A glutamine on one helix of the STAS domain-containing protein from Planobispora rosea marked the site studied here, with hydrophobic side chains beside it and charged ones on the neighbouring strand and loops. The binder was a 114-residue nanobody, numbered sequentially along its chain, as was the target. Nothing was measured: all structures and effects on binding were computed.

Target sequence: MHRRTSPVRRFAVRSDLTAVVLDAAGVPFCDSVGLSALIGVLKQSQAAHKRLALSGVHGTLARLLALTGLAQAFEIHDDVQQAIQAIQAAGSGA

Starting nanobody: DVQLQESGGGLVQAGGSLRLSCAASGSILSFLSIGWWRQAPGKEREFVARIGSASYTQLADSVKGRFTISIDSAENTLALQMNRLKPEDTAVYYCFALNDTRYWGQGTQVTVSS

In silico complex, binder last:
């Protein structure tokens, strides 16, 4: 309950938590602190060899990702269902 | 202070194959994203392929099924295997890497003759 400063929803795609979707659909505004936190999550996922996908990226987050070039670091999908499908397809087609 | 050096470009006939390599001065596994872009004469630089977190790979639609991207951690290199090359694949191919900053190589020319 202490981390209610952002309406980012997290979805575990597999029971072993090898992939996570972060849904930003409820996040129309993001500043540099929020972007730094998101990068921190990405670095943690990379170190743990867990796949991280974003969905619903819009508003100032989309603008910040484009301006910084950091969109190239993230797997981005339009919505949660597309992100889940992409993760599940890679697991079955790998 | 990262330096990227591409190699493996050249002239090849349509239907042929080439393998590009990119050597990095630092650990290649430390980047948030590493990959390839290309620029054909008179066109803007376009995305080709990348490797991100958890070995997630993305390829541009125009190269899916023909190109494969990989990391050789023992040699500290990024590779792009290009099969069934077409004249439309003719371009300068750039290695790029991303951490806090974007890094670009100098590019290697790939020319596909029909």
């Amino acid at each position: 309950m202490h981390r209610r400063t952002s309406p980012v929803r997290r979805f575990a795609v597999r029971s072993d938590l090898t992939a996570v979707v972060l849904d930003a659909a409820g996040v129309p505004f993001c500043d540099s602190v929020g972007l730094s936190a998101l990068i921190g999550v990405l670095k943690q996922s990379q170190a743990a060899h867990k796949r991280l996908a974003l969905s619903g990226v819009h508003g100032t987050l989309a603008r910040l990702l484009a301006l910084t070039g950091l969109a190239q670091a993230f797997e981005i999908h339009d919505d949660v269902q597309q992100a889940i499908q992409a993760i599940q397809a890679a697991g079955s087609g790998a | 202070d990262v330096q990227l050096q591409e190699s493996g470009g050249g002239l090849v006939q349509a239907g042929g194959s080439l393998r590009l390599s990119c050597a990095a001065s630092g650990s290649i596994l430390s980047f948030l994203s590493i990959g390839w872009w290309r620029q054909a004469p008179g066109k803007e630089r376009e995305f080709v392929a990348r490797i991100g977190s958890a070995s997630y790979t993305q390829l541009a639609d125009s190269v899916k099924g023909r190109f494969t991207i990989s990391i050789d951690s023992a040699e500290n290199t990024l590779a792009l295997q290009m099969n069934r090359l077409k004249p439309e694949d003719t371009a300068v191919y750039y290695c790029f890497a991303l951490n806090d900053t974007r890094y670009w190589g100098q590019g290697t020319q790939v020319t596909v003759s029909s």

That glutamine, the target's Q72, met the binder's S33, W37, R50, F96 and L98. Each variant was made from the incumbent, the best design so far, and compared with it. All changes refer to binder residues.

The first variant was S30->T/R50->V/Y56->V. In CDR1, S30 grazed target Q46; in CDR2, R50 hydrogen-bonded to the backbone of target Q72 and F74, and Y56 lay against target R51 and E75. Predicted affinity fell sharply. No reliable pose emerged, so the cause was uncertain, although valine offered much less surface than tyrosine.

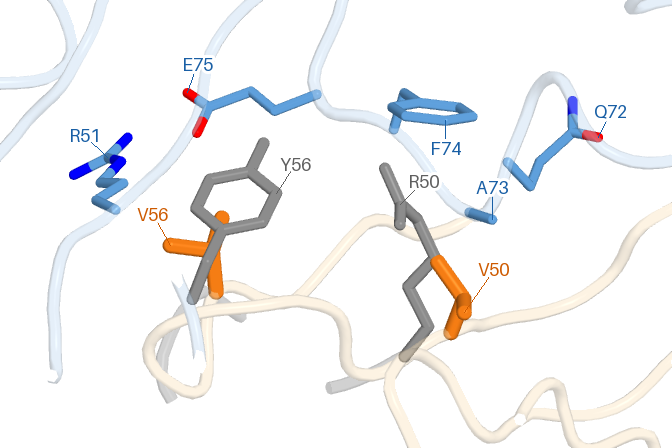
R50->V and Y56->V near target R51, Q72, F74 and E75, with old side chains in gray, new ones in orange and target residues in blue. Each close-up shows one of several predicted models, with close polar atoms joined by dashes; the description keeps to bonds found in a majority of the models.

In F31->Y/L98->G, the backbone of F31 had bonded to target Q46, and L98 in CDR3 had covered target L70, Q72 and A73. This variant was predicted to bind far less tightly. Its placement was unresolved, but glycine plausibly left that patch uncovered.

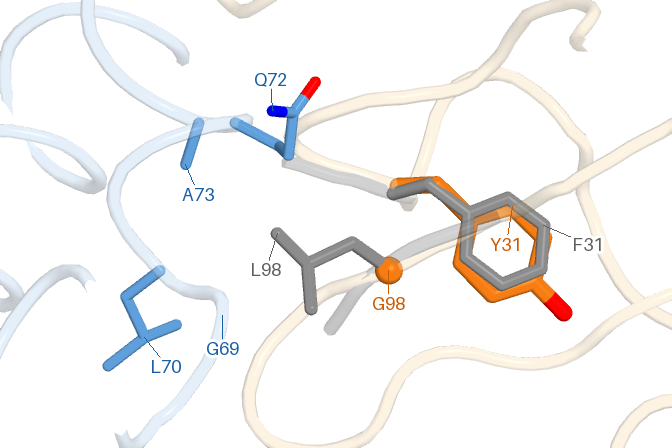
L98->G and F31->Y, overlaid on the earlier pose, near target L70, Q72 and A73.

F31->L/N99->D revisited that backbone donor or acceptor for target Q46 and altered a CDR3 residue that skimmed target L70. The pair left modelled binding essentially alone, and the incumbent stayed. Both contacts persisted, as suited a bond made through the main chain.

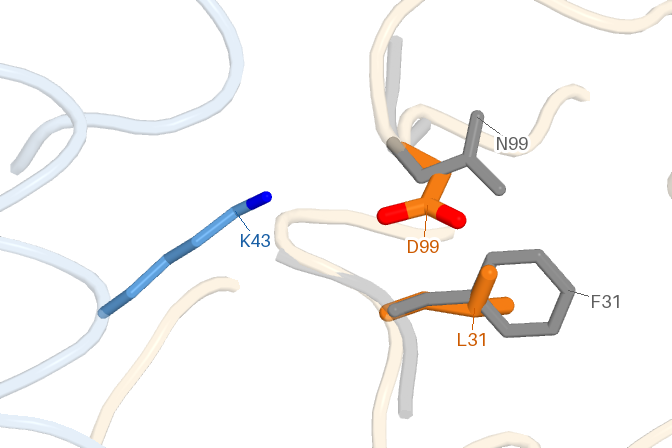
F31->L and N99->D, with target K43.

L32->I/F96->T changed a CDR1 leucine resting on target L42, K43 and A73, and a CDR3 ring against target Q72. The binder ended up much weaker in the prediction and lacked a dependable pose. Either beta-branched replacement may have fitted poorly.

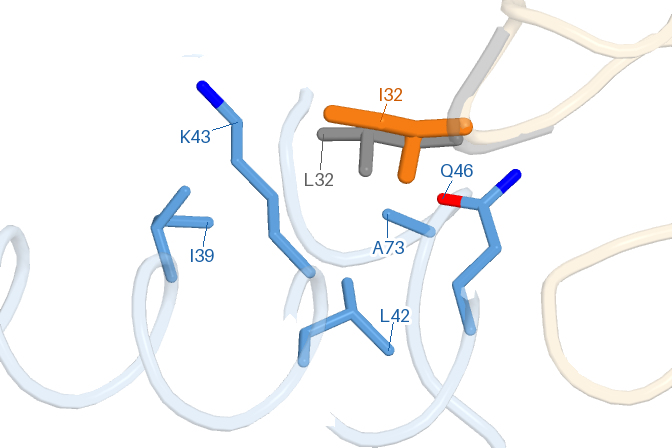
L32->I, overlaid on the earlier pose, near target I39, L42, K43 and A73.

Next came L29->I/S33->T/Y56->F. The L29 backbone bonded to target Q46, S33 to the backbone of target Q72, and Y56 touched target R51 and E75. Computed affinity fell. Conservative as the changes were, the complex could not be modelled with confidence, and no single cause stood out.

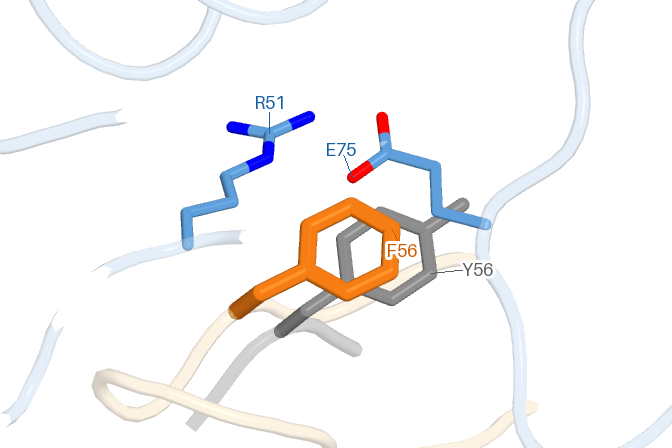
Y56->F beside target R51 and E75.

Y56->K/F96->Y replaced the rings facing target R51 and E75 and target Q72, respectively. The variant was expected to bind much less tightly. With no settled pose, repulsion between lysine and target R51 or crowding by the added hydroxyl remained conjectures.

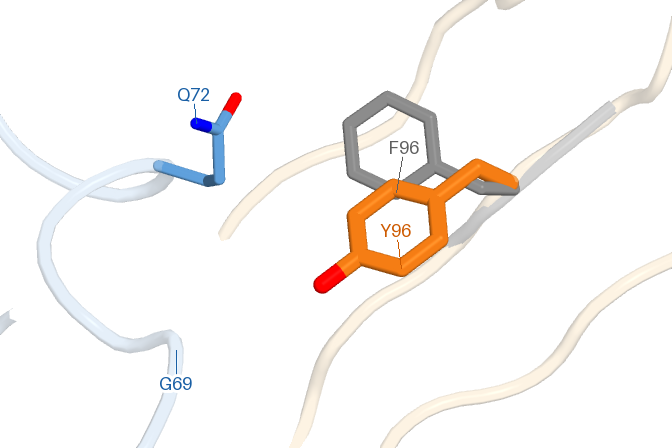
F96->Y, overlaid on the earlier pose, near target G69 and Q72.

Y56->W/L98->I altered the ring on target R51 and E75 and the leucine on target L70, Q72 and A73. Together they improved predicted binding, and this variant became the incumbent. W56 kept both partners, I98 kept target Q72 and A73, and binder R50 gained a hydrogen bond to target Q72. The fit around the glutamine may have improved, though neither change was isolated.

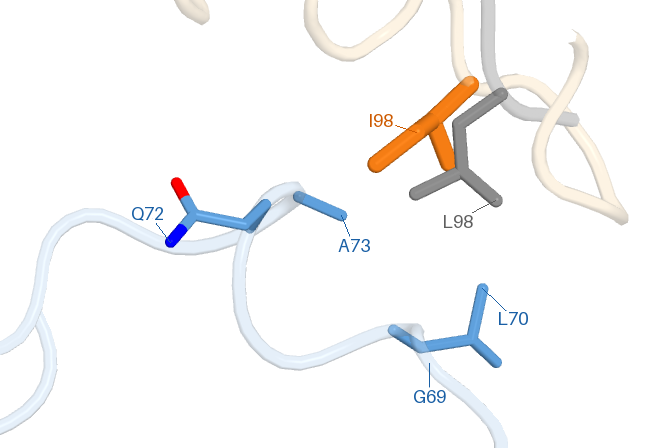
L98->I near target G69, L70, Q72 and A73.

W56->N/R102->S shortened the side chains lying on target R51 and E75 and, from CDR3, on target G69. The result was a far weaker binder in the model, with no trustworthy pose. Lost packing at either edge of the site could have been responsible.

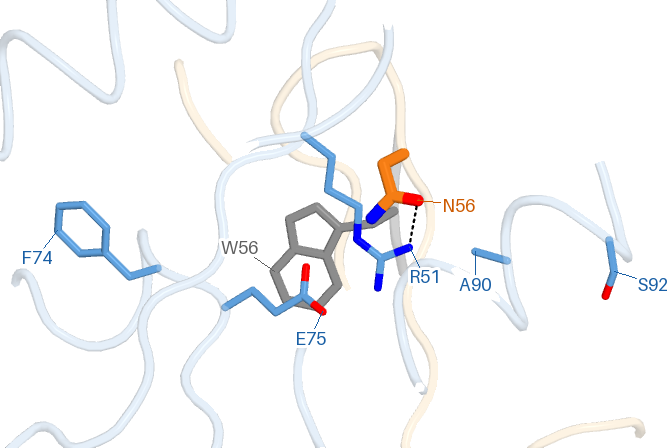
W56->N near target R51, F74 and E75.

F31->L/A54->G/W56->Y involved the backbone link to target Q46, a CDR2 alanine against target K50 and R51, and the indole on target R51 and E75. Predicted affinity stayed level, and the incumbent was retained. L31 kept the link, G54 only brushed its partners, Y56 held target E75 alone, and binder R50 lost its extra bond. These peripheral contacts seemed to matter little.

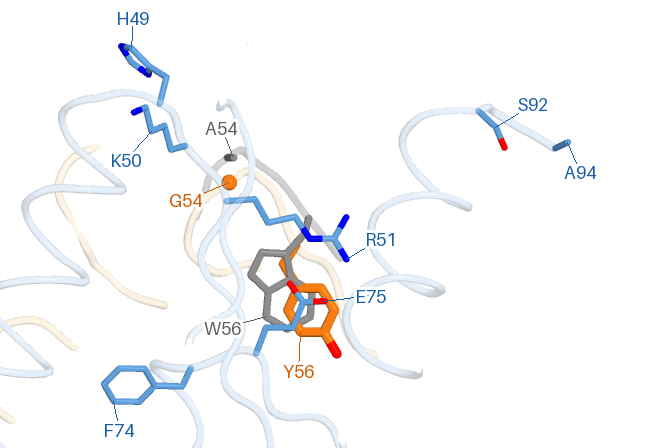
A54->G and W56->Y near target K50, R51 and E75.

In F31->H/S53->F/A54->M, F31 had bonded to target Q46, S53 in CDR2 to the backbone of target L52, and A54 had touched target K50 and R51. The variant was predicted to bind less tightly. F53 met target Q46, H49 and K50, M54 met target R51, and binder F47 and R102 gained contacts. However, binder positions 29 and 31 lost their bonds to target Q46, and R50 its extra one to target Q72, suggesting that the added bulk displaced polar contacts.

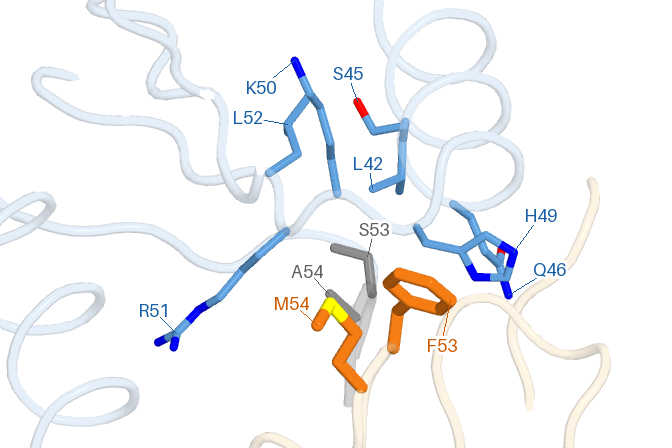
S53->F and A54->M near target Q46, H49, K50, R51 and L52.

S33->Y/R50->Y replaced residues hydrogen-bonded to the backbone of target Q72, with R50 also reaching target F74. The pair greatly worsened modelled binding. No convincing pose was found, perhaps because two rings overfilled this region.

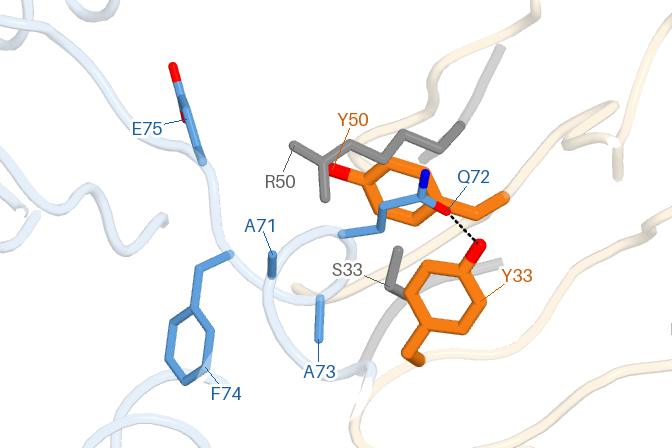
R50->Y and S33->Y near target Q72, A73 and F74.

F31->L/R50->K/W56->Y changed the residues contacting target Q46, target Q72 and F74, and target R51 and E75, respectively. The binder ended up stronger by prediction and became the incumbent. L31 and binder K50 preserved the hydrogen bonds, while Y56 touched target E75 alone. Framework F47 now met target Q72 and I98 reached target L70, though A54 left target K50. The earlier level variant had shared the changes at 31 and 56, which pointed to the lysine, although that variant had also carried G54.

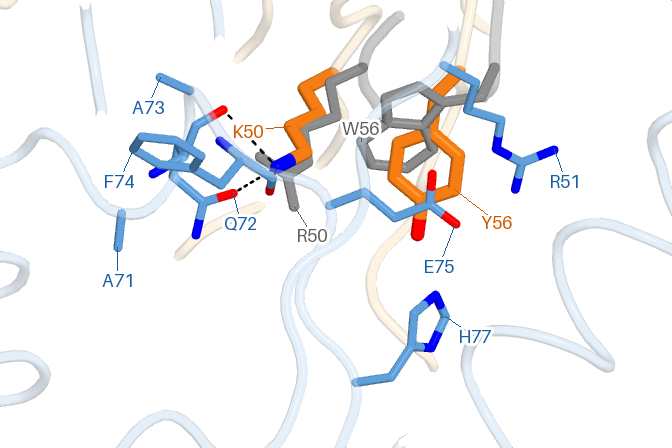
R50->K and W56->Y near target R51, Q72, F74 and E75.

L31->Q/L32->G altered the backbone partner of target Q46 and the leucine now seated on target I39, L42 and K43. Computed affinity dropped steeply, and the pose became uncertain. Glycine probably left the hydrophobic face of that helix bare.

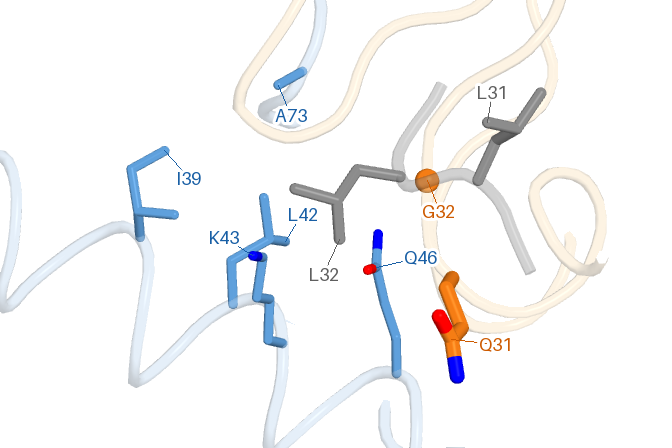
L32->G and L31->Q near target I39, L42, K43 and Q46.

Y56->F/I98->L took the hydroxyl from the ring on target E75 and reshaped the side chain on target L70, Q72 and A73. This variant was predicted to bind far less tightly and had no reliable pose. Since the starting design had accommodated L98, the size of the loss was hard to explain.

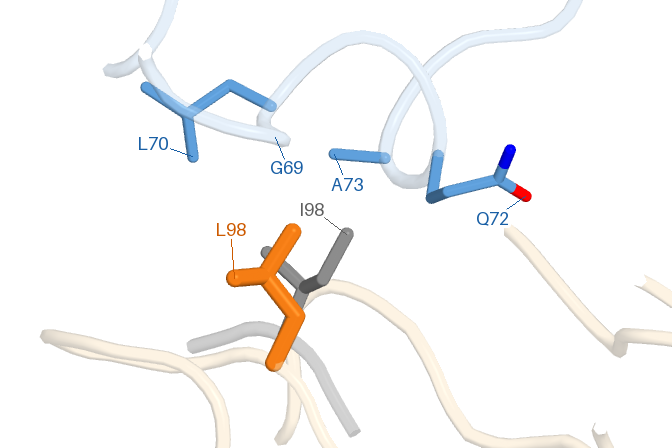
I98->L near target L70, Q72 and A73.

S30->L/Y56->D/I98->L changed those same positions and a serine that only skirted target Q46. The combination severely worsened expected binding, again without a dependable pose. Aspartate may have been repelled by target E75, but its effect could not be separated from the others.

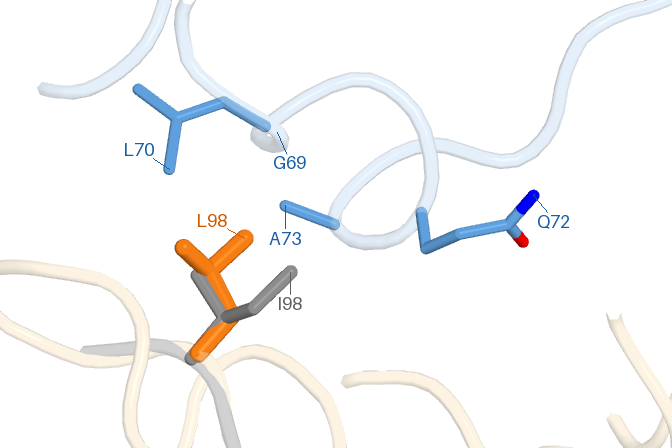
I98->L, overlaid on the earlier pose, near target L70, Q72 and A73.

In S33->G/I98->T, the serine had bonded to the backbone of target Q72 and the isoleucine had covered target L70, Q72 and A73. A much weaker binder was predicted. G33 made no lasting contact and T98 kept only target A73. A new bond from S53 to the backbone of target L52 apparently could not offset the release of the glutamine.

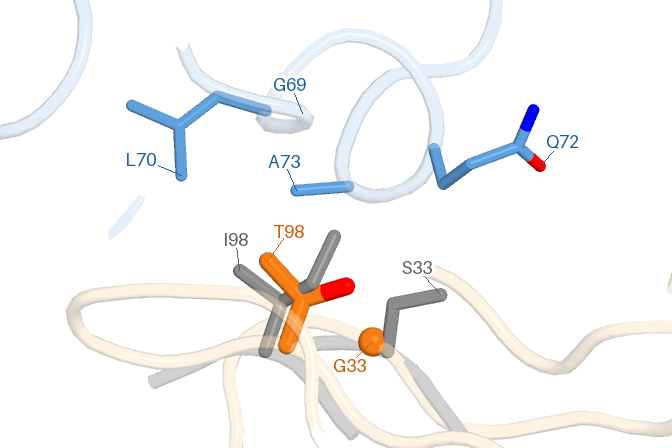
I98->T and S33->G near target L70, Q72 and A73.

S33->Y/N99->L replaced that same serine and an asparagine that now grazed target K43. Modelled affinity fell a long way. Y33 leaned on target Q72 and A73 without the hydrogen bond, and L99 had no stable partner. Binder L32, S53 and A54 gained contacts, but F47 left target Q72 and binder K50 lost bonds to target Q72 and F74, as though the ring had wedged the centre apart.

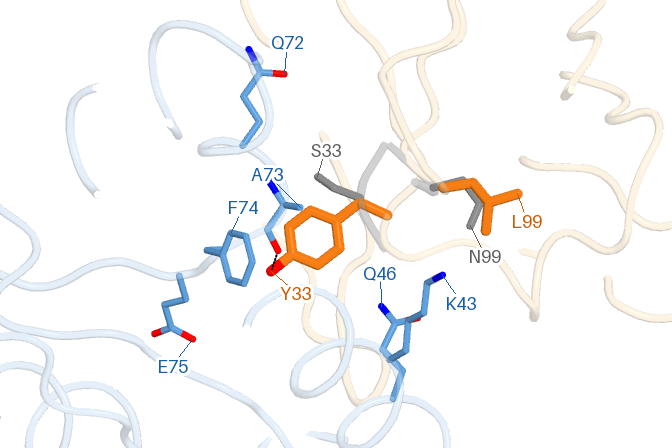
S33->Y and N99->L near target K43, Q72, A73 and F74.

L31->Y/L32->T/Y56->F altered the contacts with target Q46, with target I39, L42 and K43, and with target E75. The variant was expected to bind much less tightly. Y31 kept the backbone bond, F56 touched target R51 and E75, and S33 gained target A73. T32, however, held only target L42, and I98 lost target L70, making reduced hydrophobic packing the likeliest explanation.

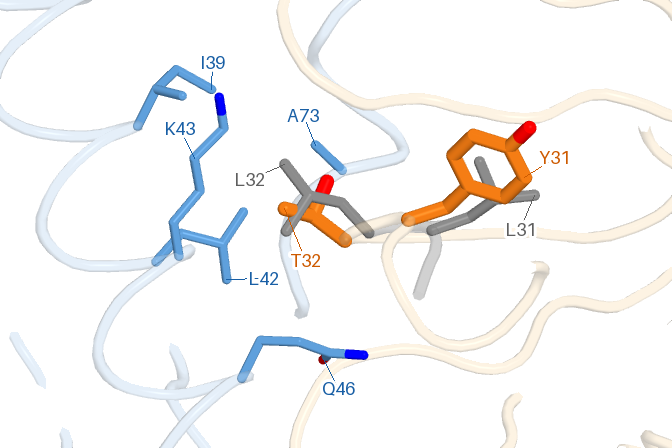
L32->T and L31->Y near target I39, L42, K43 and Q46.

K50->S/T101->I changed the lysine bonded to target Q72 and F74 and a CDR3 threonine at the fringe of target L70. The pair improved predicted binding and was carried forward. S50 only grazed target Q72, and I101 remained marginal, so the contacts did not explain the gain. The hydrogen bonds from position 50 were evidently dispensable in this setting.

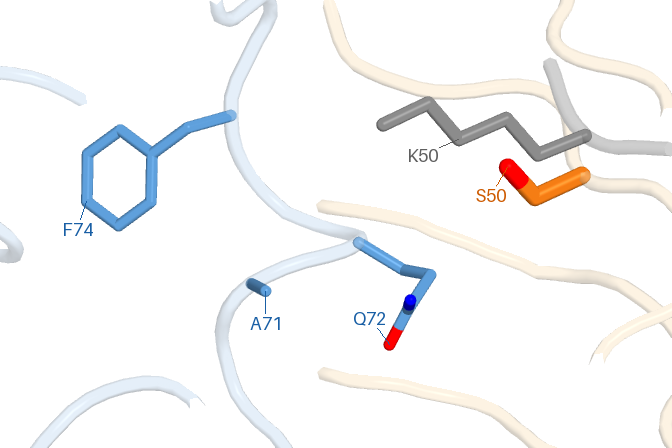
K50->S near target A71, Q72 and F74.

This last variant was the best overall. It differed from the start by F31->L/R50->S/L98->I/T101->I and was predicted to bind far better, with a confidently modelled interface.

Final nanobody: DVQLQESGGGLVQAGGSLRLSCAASGSILSLLSIGWWRQAPGKEREFVASIGSASYTQLADSVKGRFTISIDSAENTLALQMNRLKPEDTAVYYCFAINDIRYWGQGTQVTVSS

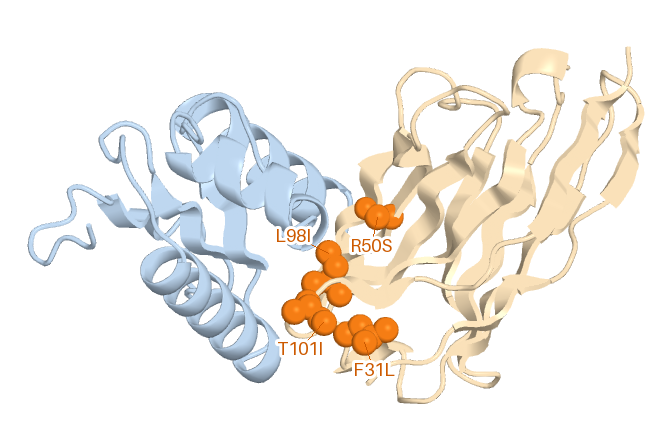
The final complex, with the target in pale blue, the binder in pale orange and the side chains that differ from the start as orange spheres.

The predictions favoured a binder that enclosed target Q72, with a small hydrogen-bonding serine at 33, phenylalanines at 47 and 96, and isoleucine at 98 extending over target L70 and A73. They also favoured leucine at 32 against target I39, L42 and K43, and CDR1 backbone bonds to target Q46, for which either leucine or phenylalanine served at 31. At the edges, tyrosine or tryptophan at 56 suited target E75, A54 met target R51, and R102 met target G69. Position 50 needed neither length nor charge when serine was paired with I101.

Because changes always came in groups, the warnings were tentative. The predictions disfavoured variants with glycine or threonine at 32 or 98, any tested replacement of S33 or F96, bulk at both 53 and 54, or a residue other than tyrosine or tryptophan at 56.